# A nanobody interface on a bacterial anti-sigma factor antagonist

A phenylalanine is the only aromatic residue in this mostly helical site on a bacterial anti-sigma factor antagonist, where it lies among leucines and basic and polar side chains. The binder is a 113-residue nanobody. All structures and binding outcomes described here come from computation, and none from measurement.

Target sequence: MELNTNLENDVLIIEIIGHLDTVTAPVYEKKMLELMADNQLFAADCSQLDYVSSSGLRVLLMTLKTITNKGGKFILYGLQEPVLEVFKICRFDNLFSIVADKEAALQQIND

Starting nanobody: EVQLVESGGGVVQPGGSLRLSCVASRIDFETSVMAWYRQTPGNQRDWLATILDAARIAYADSVKGRFTVSRDNAKNTVYLQMNSLRPEDTALYYCRDQFDGYWGQGTLVTVSS

The predicted pose of the binder on its target:
């Protein structure tokens, strides 16, 4: 799993690449804790996120909770169909802000 | 082992209200995602609501506006407040730990005149 960052107009774009599972979730969590110290507005590019386990869903939800408890925003975009199906089976799709692409995510953050 | 214990079920008239409780043990309740489901005989369990925290709650369309889910982390308890009950709400009600997939044993709600 790779996690790349790019700051655009006070929104931190986070590209999640590969698998988010029991092995990689701790790496994601550590990196996100560092990023949340200095940022409040996040858009996650999930277009190259190929697999999410239950452990992966857990750290994504905890990211959402932590960010929004501080008054920030955490929006997901570009979810691939197999990964989106995992969100729907677990009924987590209604807890996240999920949009189609980066443009939609940036628009929703400005709302 | 993880235990989820539902309570508060009973017999109530149409238009009435009930409050269900689910007490969880041996889970990290504060970081859990809890849900309510219900089941009638011969059917699969229907999702009703999911709660992460007070600000992040989702409801099925069939119960939105009538049912309210809440949680008390100090008591390891999730609640389902059911108002304006109808005969079709008669079912066995379950709580579930959404991350690990544990189910309670259920509490029966009967809505009948």
């Amino acid at each position: 799993m790779e996690l790349n960052t790019n700051l655009e107009n006070d929104v931190l774009i986070i590209e999640i690449i590969g698998h988010l599972d029991t092995v990689t979730a701790p790496v994601y969590e550590k990196k996100m804790l560092e990023l949340m110290a200095d940022n409040q507005l996040f858009a996650a590019d999930c277009s190259q996120l190929d697999y999410v386990s239950s452990s992966g869903l857990r750290v994504l939800l905890m990211t959402l909770k932590t960010i929004t408890n501080k008054g920030g925003k955490f929006i997901l975009y570009g979810l691939q169909e197999p990964v989106l199906e995992v969100f729907k089976i677990c009924r987590f799709d209604n807890l996240f802000s999920i949009v189609a692409d980066k443009e939609a995510a940036l628009q929703q953050i400005n709302d | 082992e993880v235990q989820l214990v539902e309570s508060g079920g009973g017999v109530v008239q149409p238009g009435g209200s009930l409050r269900l409780s689910c007490v969880a043990s041996r889970i990290d309740f504060e970081t859990s995602v809890m849900a309510w489901y219900r089941q009638t005989p011969g059917n699969q369990r229907d999702w009703l609501a999911t709660i992460l925290d007070a600000a992040r709650i989702a409801y099925a369309d069939s119960v939105k506006g009538r049912f309210t889910v809440s949680r008390d982390n100090a008591k390891n308890t999730v609640y389902l407040q059911m108002n304006s009950l109808r005969p079709e709400d008669t079912a066995l009600y379950y709580c579930r730990d959404q991350f690990d997939g544990y189910w309670g044993q259920g509490t029966l709600v009967t809505v009948s005149s």

Numbering is sequential along each chain and follows no antibody scheme. Mutations are always in the binder, and each candidate is built from and compared with the incumbent, the best design so far.

## CDR2 and the hydrophobic patch around target F92

Candidate 1 combines D53K and R56H in CDR2. D53 only grazes target K65 and N69, while R56 rests on target L64 and hydrogen-bonds to T68 and N69. The pair is predicted to be damaging and is dropped. No reliable complex emerges, so the cause is uncertain, though an added lysine near target K65 could be repelled.

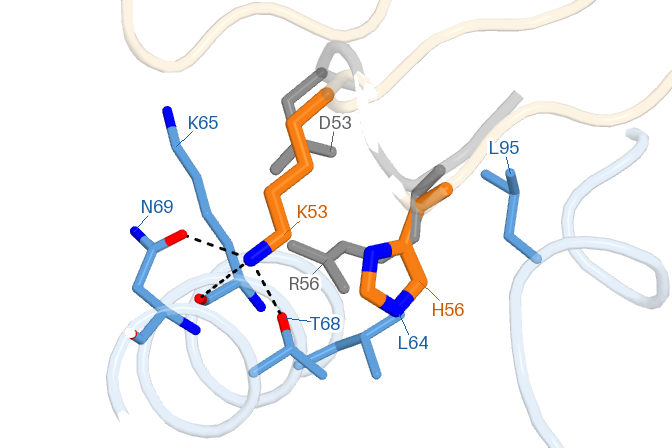
D53K and R56H, with old side chains in gray, new ones in orange, and target residues including K65, T68 and N69 in blue. Here and below, any dashes link polar atoms that lie close in one sampled model; a bond that most other predictions lack is treated as absent in the text.

Candidate 2 carries T31N in CDR1 and F99L in CDR3. T31 hydrogen-bonds to target R58 and touches M62, and F99 lies against target R58, L61 and F92. The candidate is expected to be a stronger binder and becomes the incumbent. N31 keeps only the M62 contact, L99 adds target L57, and binder D100 gains a salt bridge to R58. Leucine may fit the patch better, or R58 may benefit from its charged partner, but the mutations cannot be credited separately.

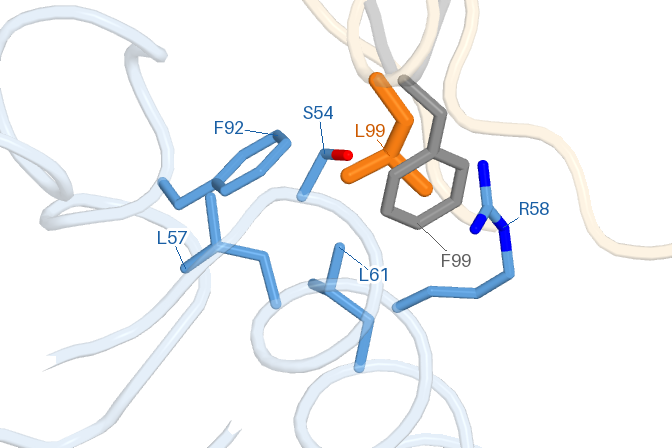
F99L beside target L57, R58, L61 and F92.

Candidate 3 introduces V33Y in CDR1 and L99W. V33 touches target F92, as does L99, which also meets L57, R58 and L61. The calculation strongly disfavors the pair, and the incumbent stands. The binder cannot be placed with confidence; one or both rings may crowd the patch.

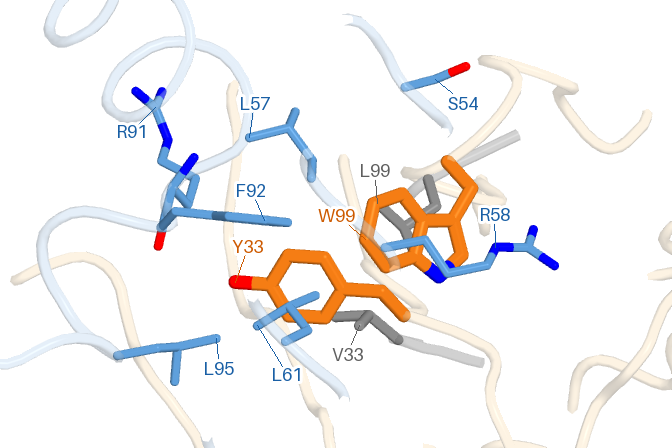
V33Y and L99W around target L61 and F92.

Candidate 4 makes A58I in CDR2, where alanine scarcely reaches target N94 and L95. The mutation is predicted to be tolerated, without advantage, and is not kept. Isoleucine contacts both residues and target R91, but covering this partly polar surface apparently adds little.

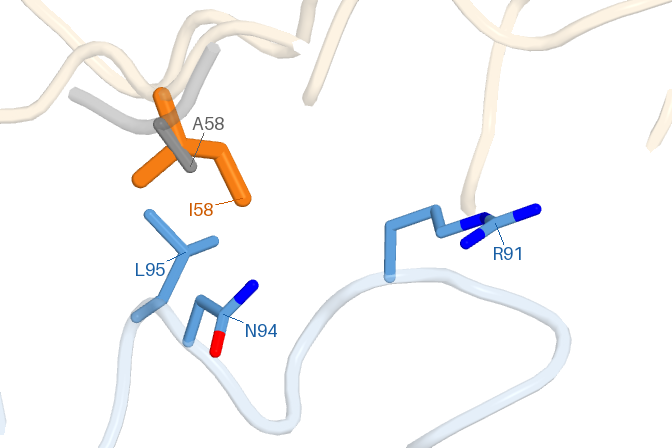
A58I next to target R91, N94 and L95.

Candidate 5 pairs I57D in CDR2 with L99R. I57 brushes target L95, and L99 sits against target L57, R58, L61 and F92. This design is predicted to bind far more weakly and is discarded. It has no dependable pose. Arginine would bring positive charge into a hydrophobic patch beside target R58, although the aspartate may also contribute.

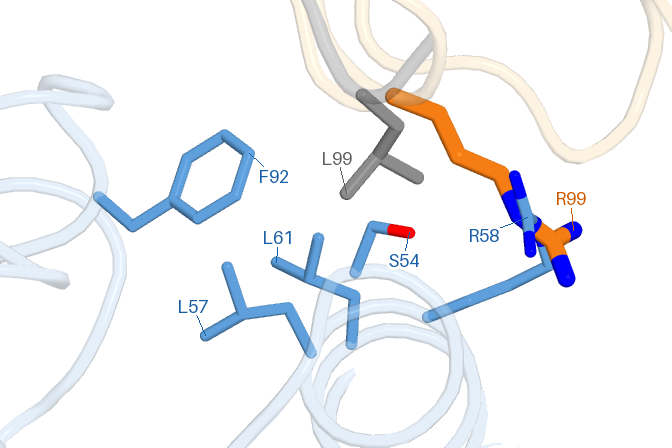
L99R, laid onto the earlier design's pose, with target L57, R58, L61 and F92.

## The target backbone at C90 and R91

Candidate 6 makes V33Y alone, replacing the valine that touches target F92. It is strongly favored by the calculation and becomes the incumbent. The tyrosine lies against target R91, F92 and L95 and hydrogen-bonds to the R91 backbone, while binder T50 and L52 gain contacts with R91 and L95, respectively. The ring probably fills spare room, with its hydroxyl as an anchor. This implicates L99W in candidate 3, at least alongside Y33.

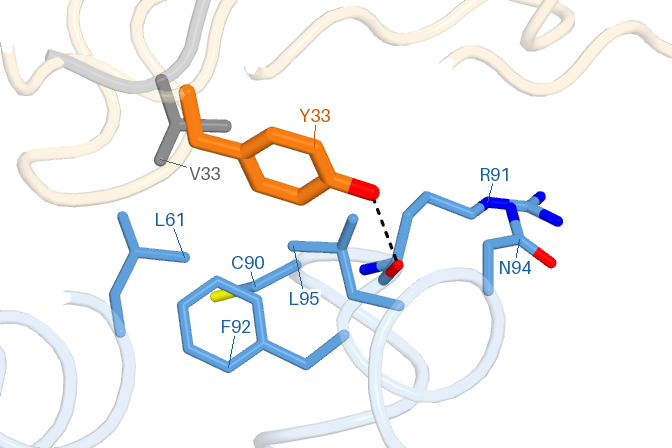
V33Y among target C90, R91, F92 and L95.

Candidate 7 alters CDR3 with R96W and Q98V. R96 has marginal contact with target I89, and Q98 hydrogen-bonds to the target C90 backbone. A much weaker binder is expected, so neither mutation is retained. W96 remains marginal, V98 touches C90 without the hydrogen bond, and binder L99 loses target L61. The missing bond is a plausible cause, but tryptophan could also disturb the loop.

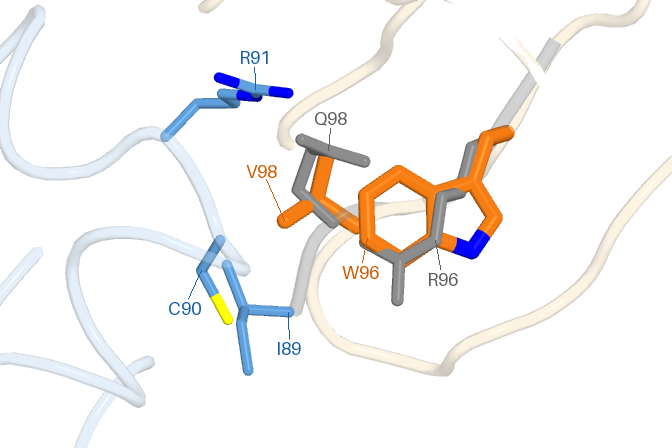
R96W and Q98V near target I89, C90 and R91.

## The helix face at target T68 and N69

Candidate 8 brings A55L and R56N into CDR2. A55 has no consistent contact, while R56 now lies along target K65 and L95 and hydrogen-bonds to T68 and N69. The combination is predicted to be advantageous and is carried forward. L55 rests on N69, and N56 touches target L64 while keeping the T68 bond. Binder D53 now bonds to N69. Binder Y33 gains target L61 and a C90 backbone bond but loses its packing against R91, and binder L52 leaves L95. Together, the mutations may let CDR2 settle more snugly on the helix.

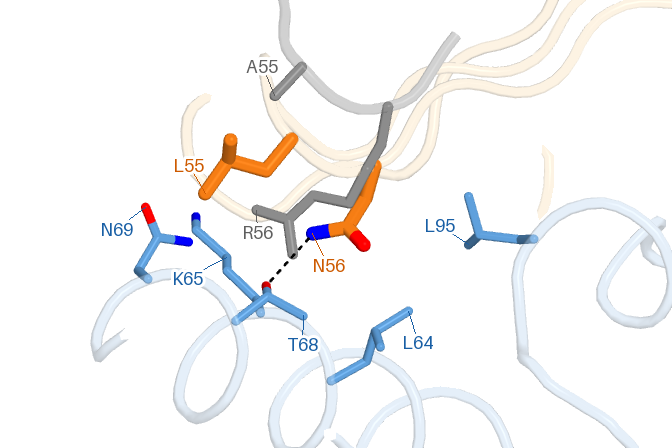
A55L and R56N facing target L64, K65, T68 and N69.

Candidate 9 makes N56I, replacing the asparagine that touches target L64 and bonds to T68. The mutation is predicted to be severely damaging, and N56 stays. Isoleucine contacts target L64, K65, T68 and L95, and binder L55 also reaches T68, but the hydrogen bond is gone. Broader packing seemingly cannot compensate for covering the threonine hydroxyl while removing its partner.

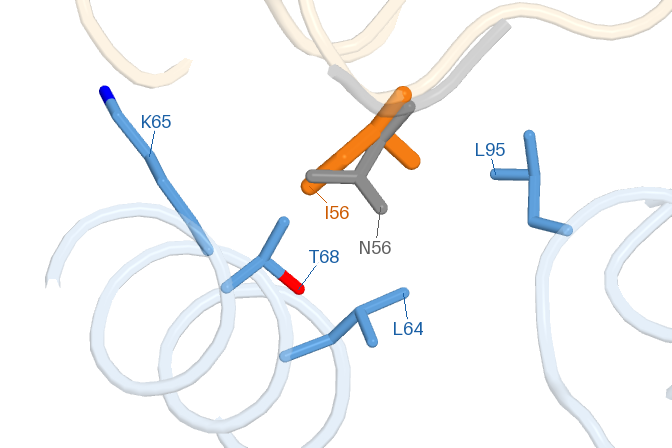
N56I against target L64, K65, T68 and L95.

## The surface from target R58 to L95

Candidate 10 combines the reversion Y33V with T50M in CDR2. Y33 contacts target L61, F92 and L95 and bonds to the C90 and R91 backbone, whereas T50 only skims R91. The design is predicted to bind more tightly and becomes the incumbent. V33 retains L61 and F92, and M50 covers R91, F92 and L95. Binder Q98 gains F92, and binder L99 trades target L61 for S54. Flexible methionine probably takes over the space that tyrosine filled, making the tyrosine's hydrogen bonds dispensable.

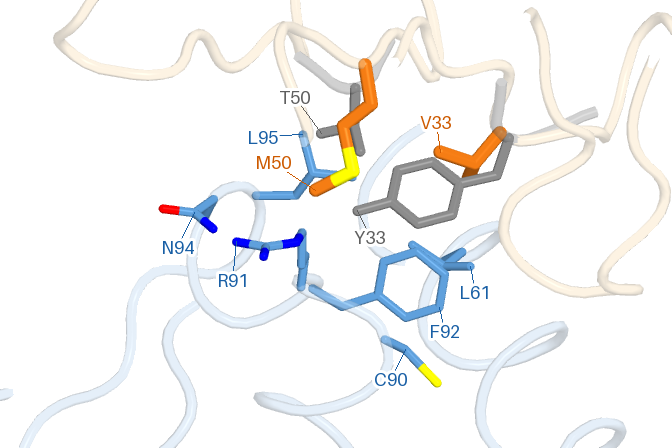
Y33V and T50M with target L61, R91, F92 and L95.

Candidate 11 carries D53Y and L99F. D53 hydrogen-bonds to target N69, and L99 contacts target S54, L57, R58 and F92. The pair is heavily disfavored by the calculation and is set aside. Y53 keeps the bond and lies against target K65 and N69, F99 adds target L61, and neighboring CDR2 contacts shift toward target L64 and T68. These contacts do not explain the loss.

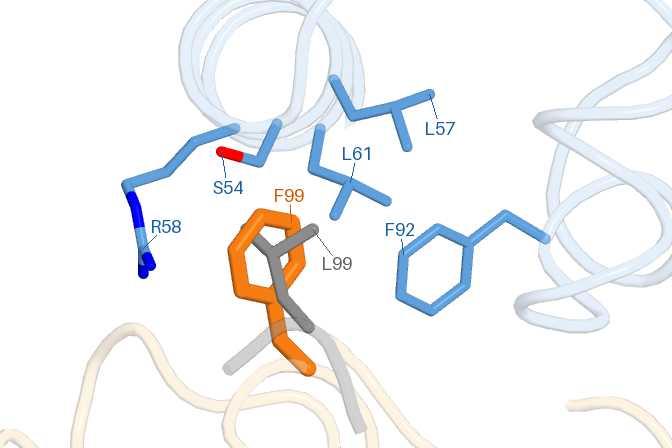
L99F among target S54, L57, R58, L61 and F92.

Candidate 12 joins L99F to D100L, changing the leucine on that same patch and the aspartate paired with target R58. Weaker binding is predicted, and the incumbent remains. F99 lacks the target L57 contact, L100 hardly reaches R58, and binder V33 loses target L61. Removing the salt bridge is a likely cost, though phenylalanine may share responsibility.

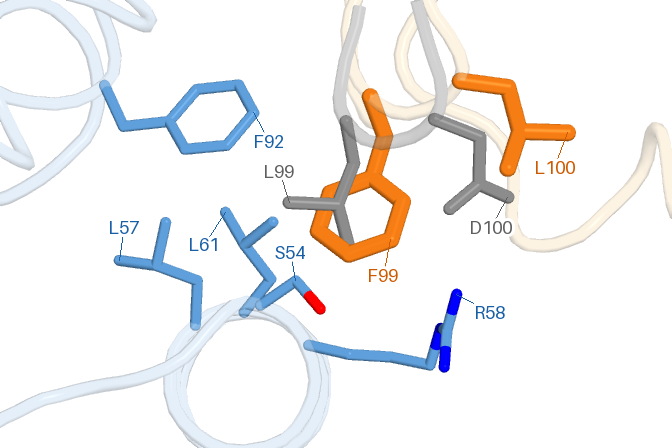
L99F and D100L near target L57, R58 and F92.

Candidate 13 makes Q98Y, where glutamine bonds to the target C90 backbone and touches F92. It is expected to be a weaker binder and is not adopted. Tyrosine preserves both interactions and adds a hydrogen bond to target R91, and binder L99 regains target L61. However, binder V33 loses L61 and F92, and framework W47 loses target N94. The larger side chain may make its own contacts at its neighbors' expense.

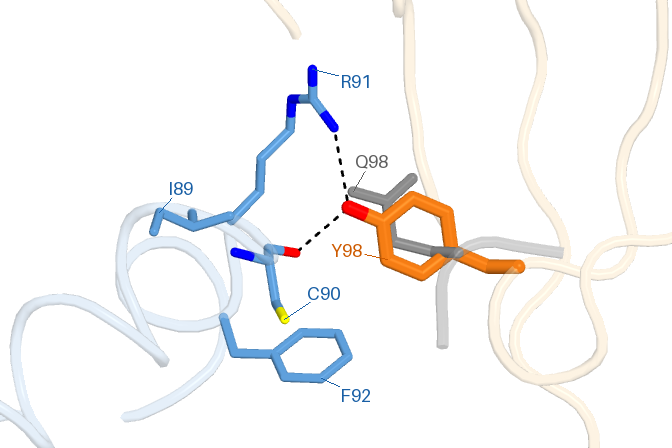
Q98Y beside target C90, R91 and F92.

## CDR1 and CDR2 around target K65

Candidate 14 makes D53N at the position hydrogen-bonded to target N69. Predicted binding is essentially unchanged, so D53 stays. Asparagine keeps the bond, binder L52 gains target L64, and binder L55 moves from N69 to T68. The negative charge therefore appears unnecessary here.

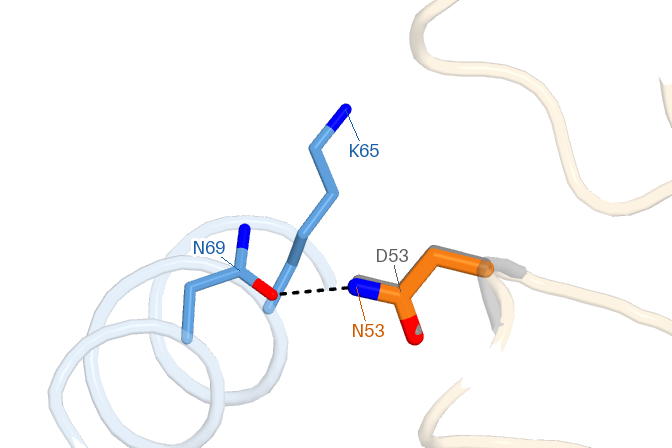
D53N with target K65 and N69.

Candidate 15 combines D53W and N56L, replacing the hydrogen-bond partners of target N69 and T68; N56 also touches target L64. The pair is predicted to be highly damaging and is discarded. No trustworthy pose is obtained. Leucine cannot supply the side-chain bond to T68, echoing N56I, and tryptophan may be too bulky.

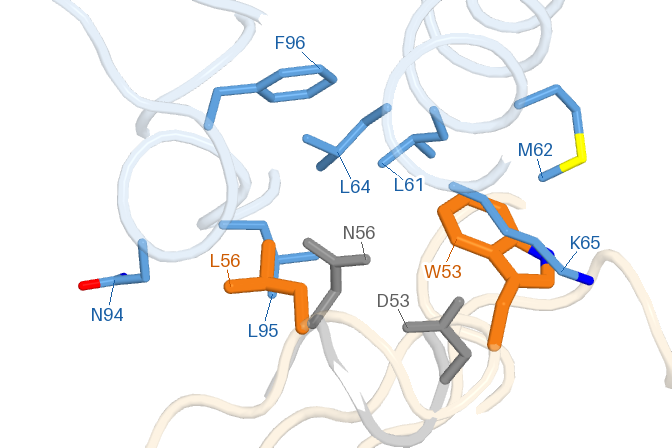
D53W and N56L, laid onto the earlier design's pose, with target residues including L61, L64, K65 and L95.

Candidate 16 carries E30Q in CDR1 and L52Y in CDR2. E30 bonds through its backbone to target K65, and L52 rests on target L61 and K65. The calculation disfavors this candidate, leaving the incumbent in place. Y52 keeps the leucine's contacts, but Q30 only grazes K65. Binder N31 loses target M62 and a hydrogen bond to K65, and binder L99 loses target S54. The larger ring may push CDR1 off the helix, although its effect is not isolated.

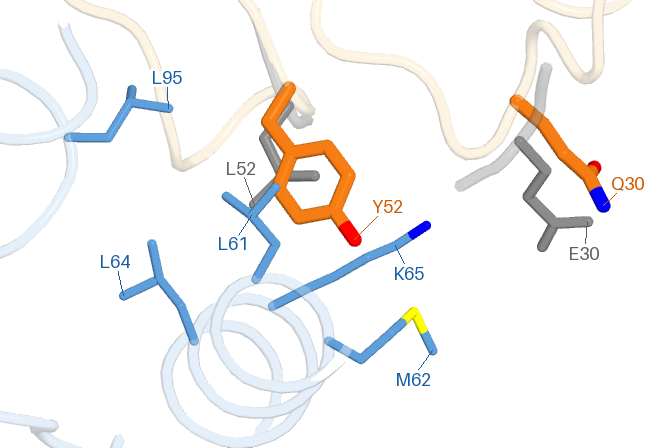
E30Q and L52Y near target L61, M62 and K65.

Candidate 17 pairs E30V with I57V. E30 makes its backbone bond to target K65, and I57 lightly touches target L95. The pair is predicted to be tolerated but brings no gain and is not kept. Both contacts persist, probably because neither depends much on the side chain.

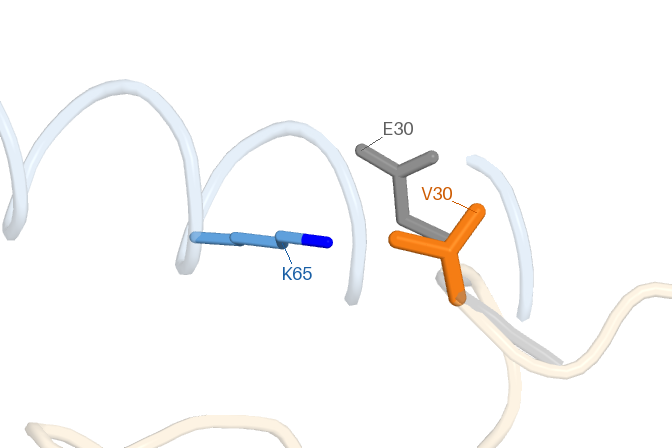
E30V beside target K65.

## The assembled interface

The best design overall is candidate 10, which carries T31N, T50M, A55L, R56N and F99L. Its interface is modelled with confidence, and it is predicted to bind far more tightly than the starting nanobody.

Final sequence: EVQLVESGGGVVQPGGSLRLSCVASRIDFENSVMAWYRQTPGNQRDWLAMILDALNIAYADSVKGRFTVSRDNAKNTVYLQMNSLRPEDTALYYCRDQLDGYWGQGTLVTVSS

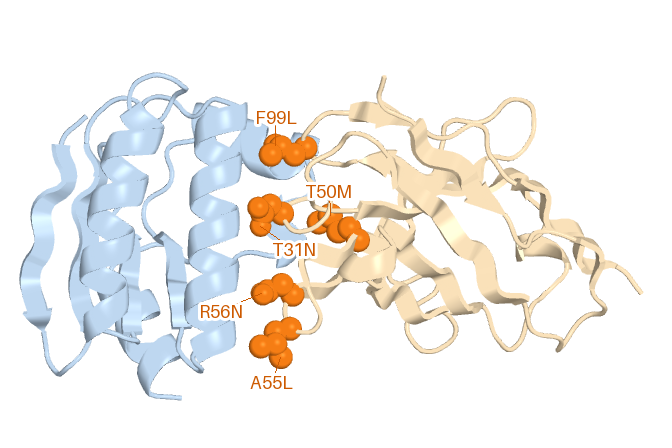
The final complex, with the target in pale blue, the binder in pale orange, and side chains that differ from the start as orange spheres.

The predictions favor well-fitted hydrophobic cover over target F92 and its neighboring leucines. Binder V33 with M50 serves best, and Y33 with T50 is a less favored alternative. Leucine is the preferred residue at binder position 99: candidates that replace it with tryptophan, arginine or phenylalanine are all disfavored, though each carries a second mutation.

Around this core, the predictions favor specific polar partners: binder N56 for target T68, Q98 for the target C90 backbone, D100 for target R58, and aspartate or asparagine at 53 for target N69. Binder N31, L52 and L55 complete the contact along that helix, while binder positions 30, 57 and 58 tolerate some change without gain. The clearest things to avoid are a nonpolar replacement for N56 and a bulky ring in place of Q98, both of which add local contacts yet are predicted to weaken binding.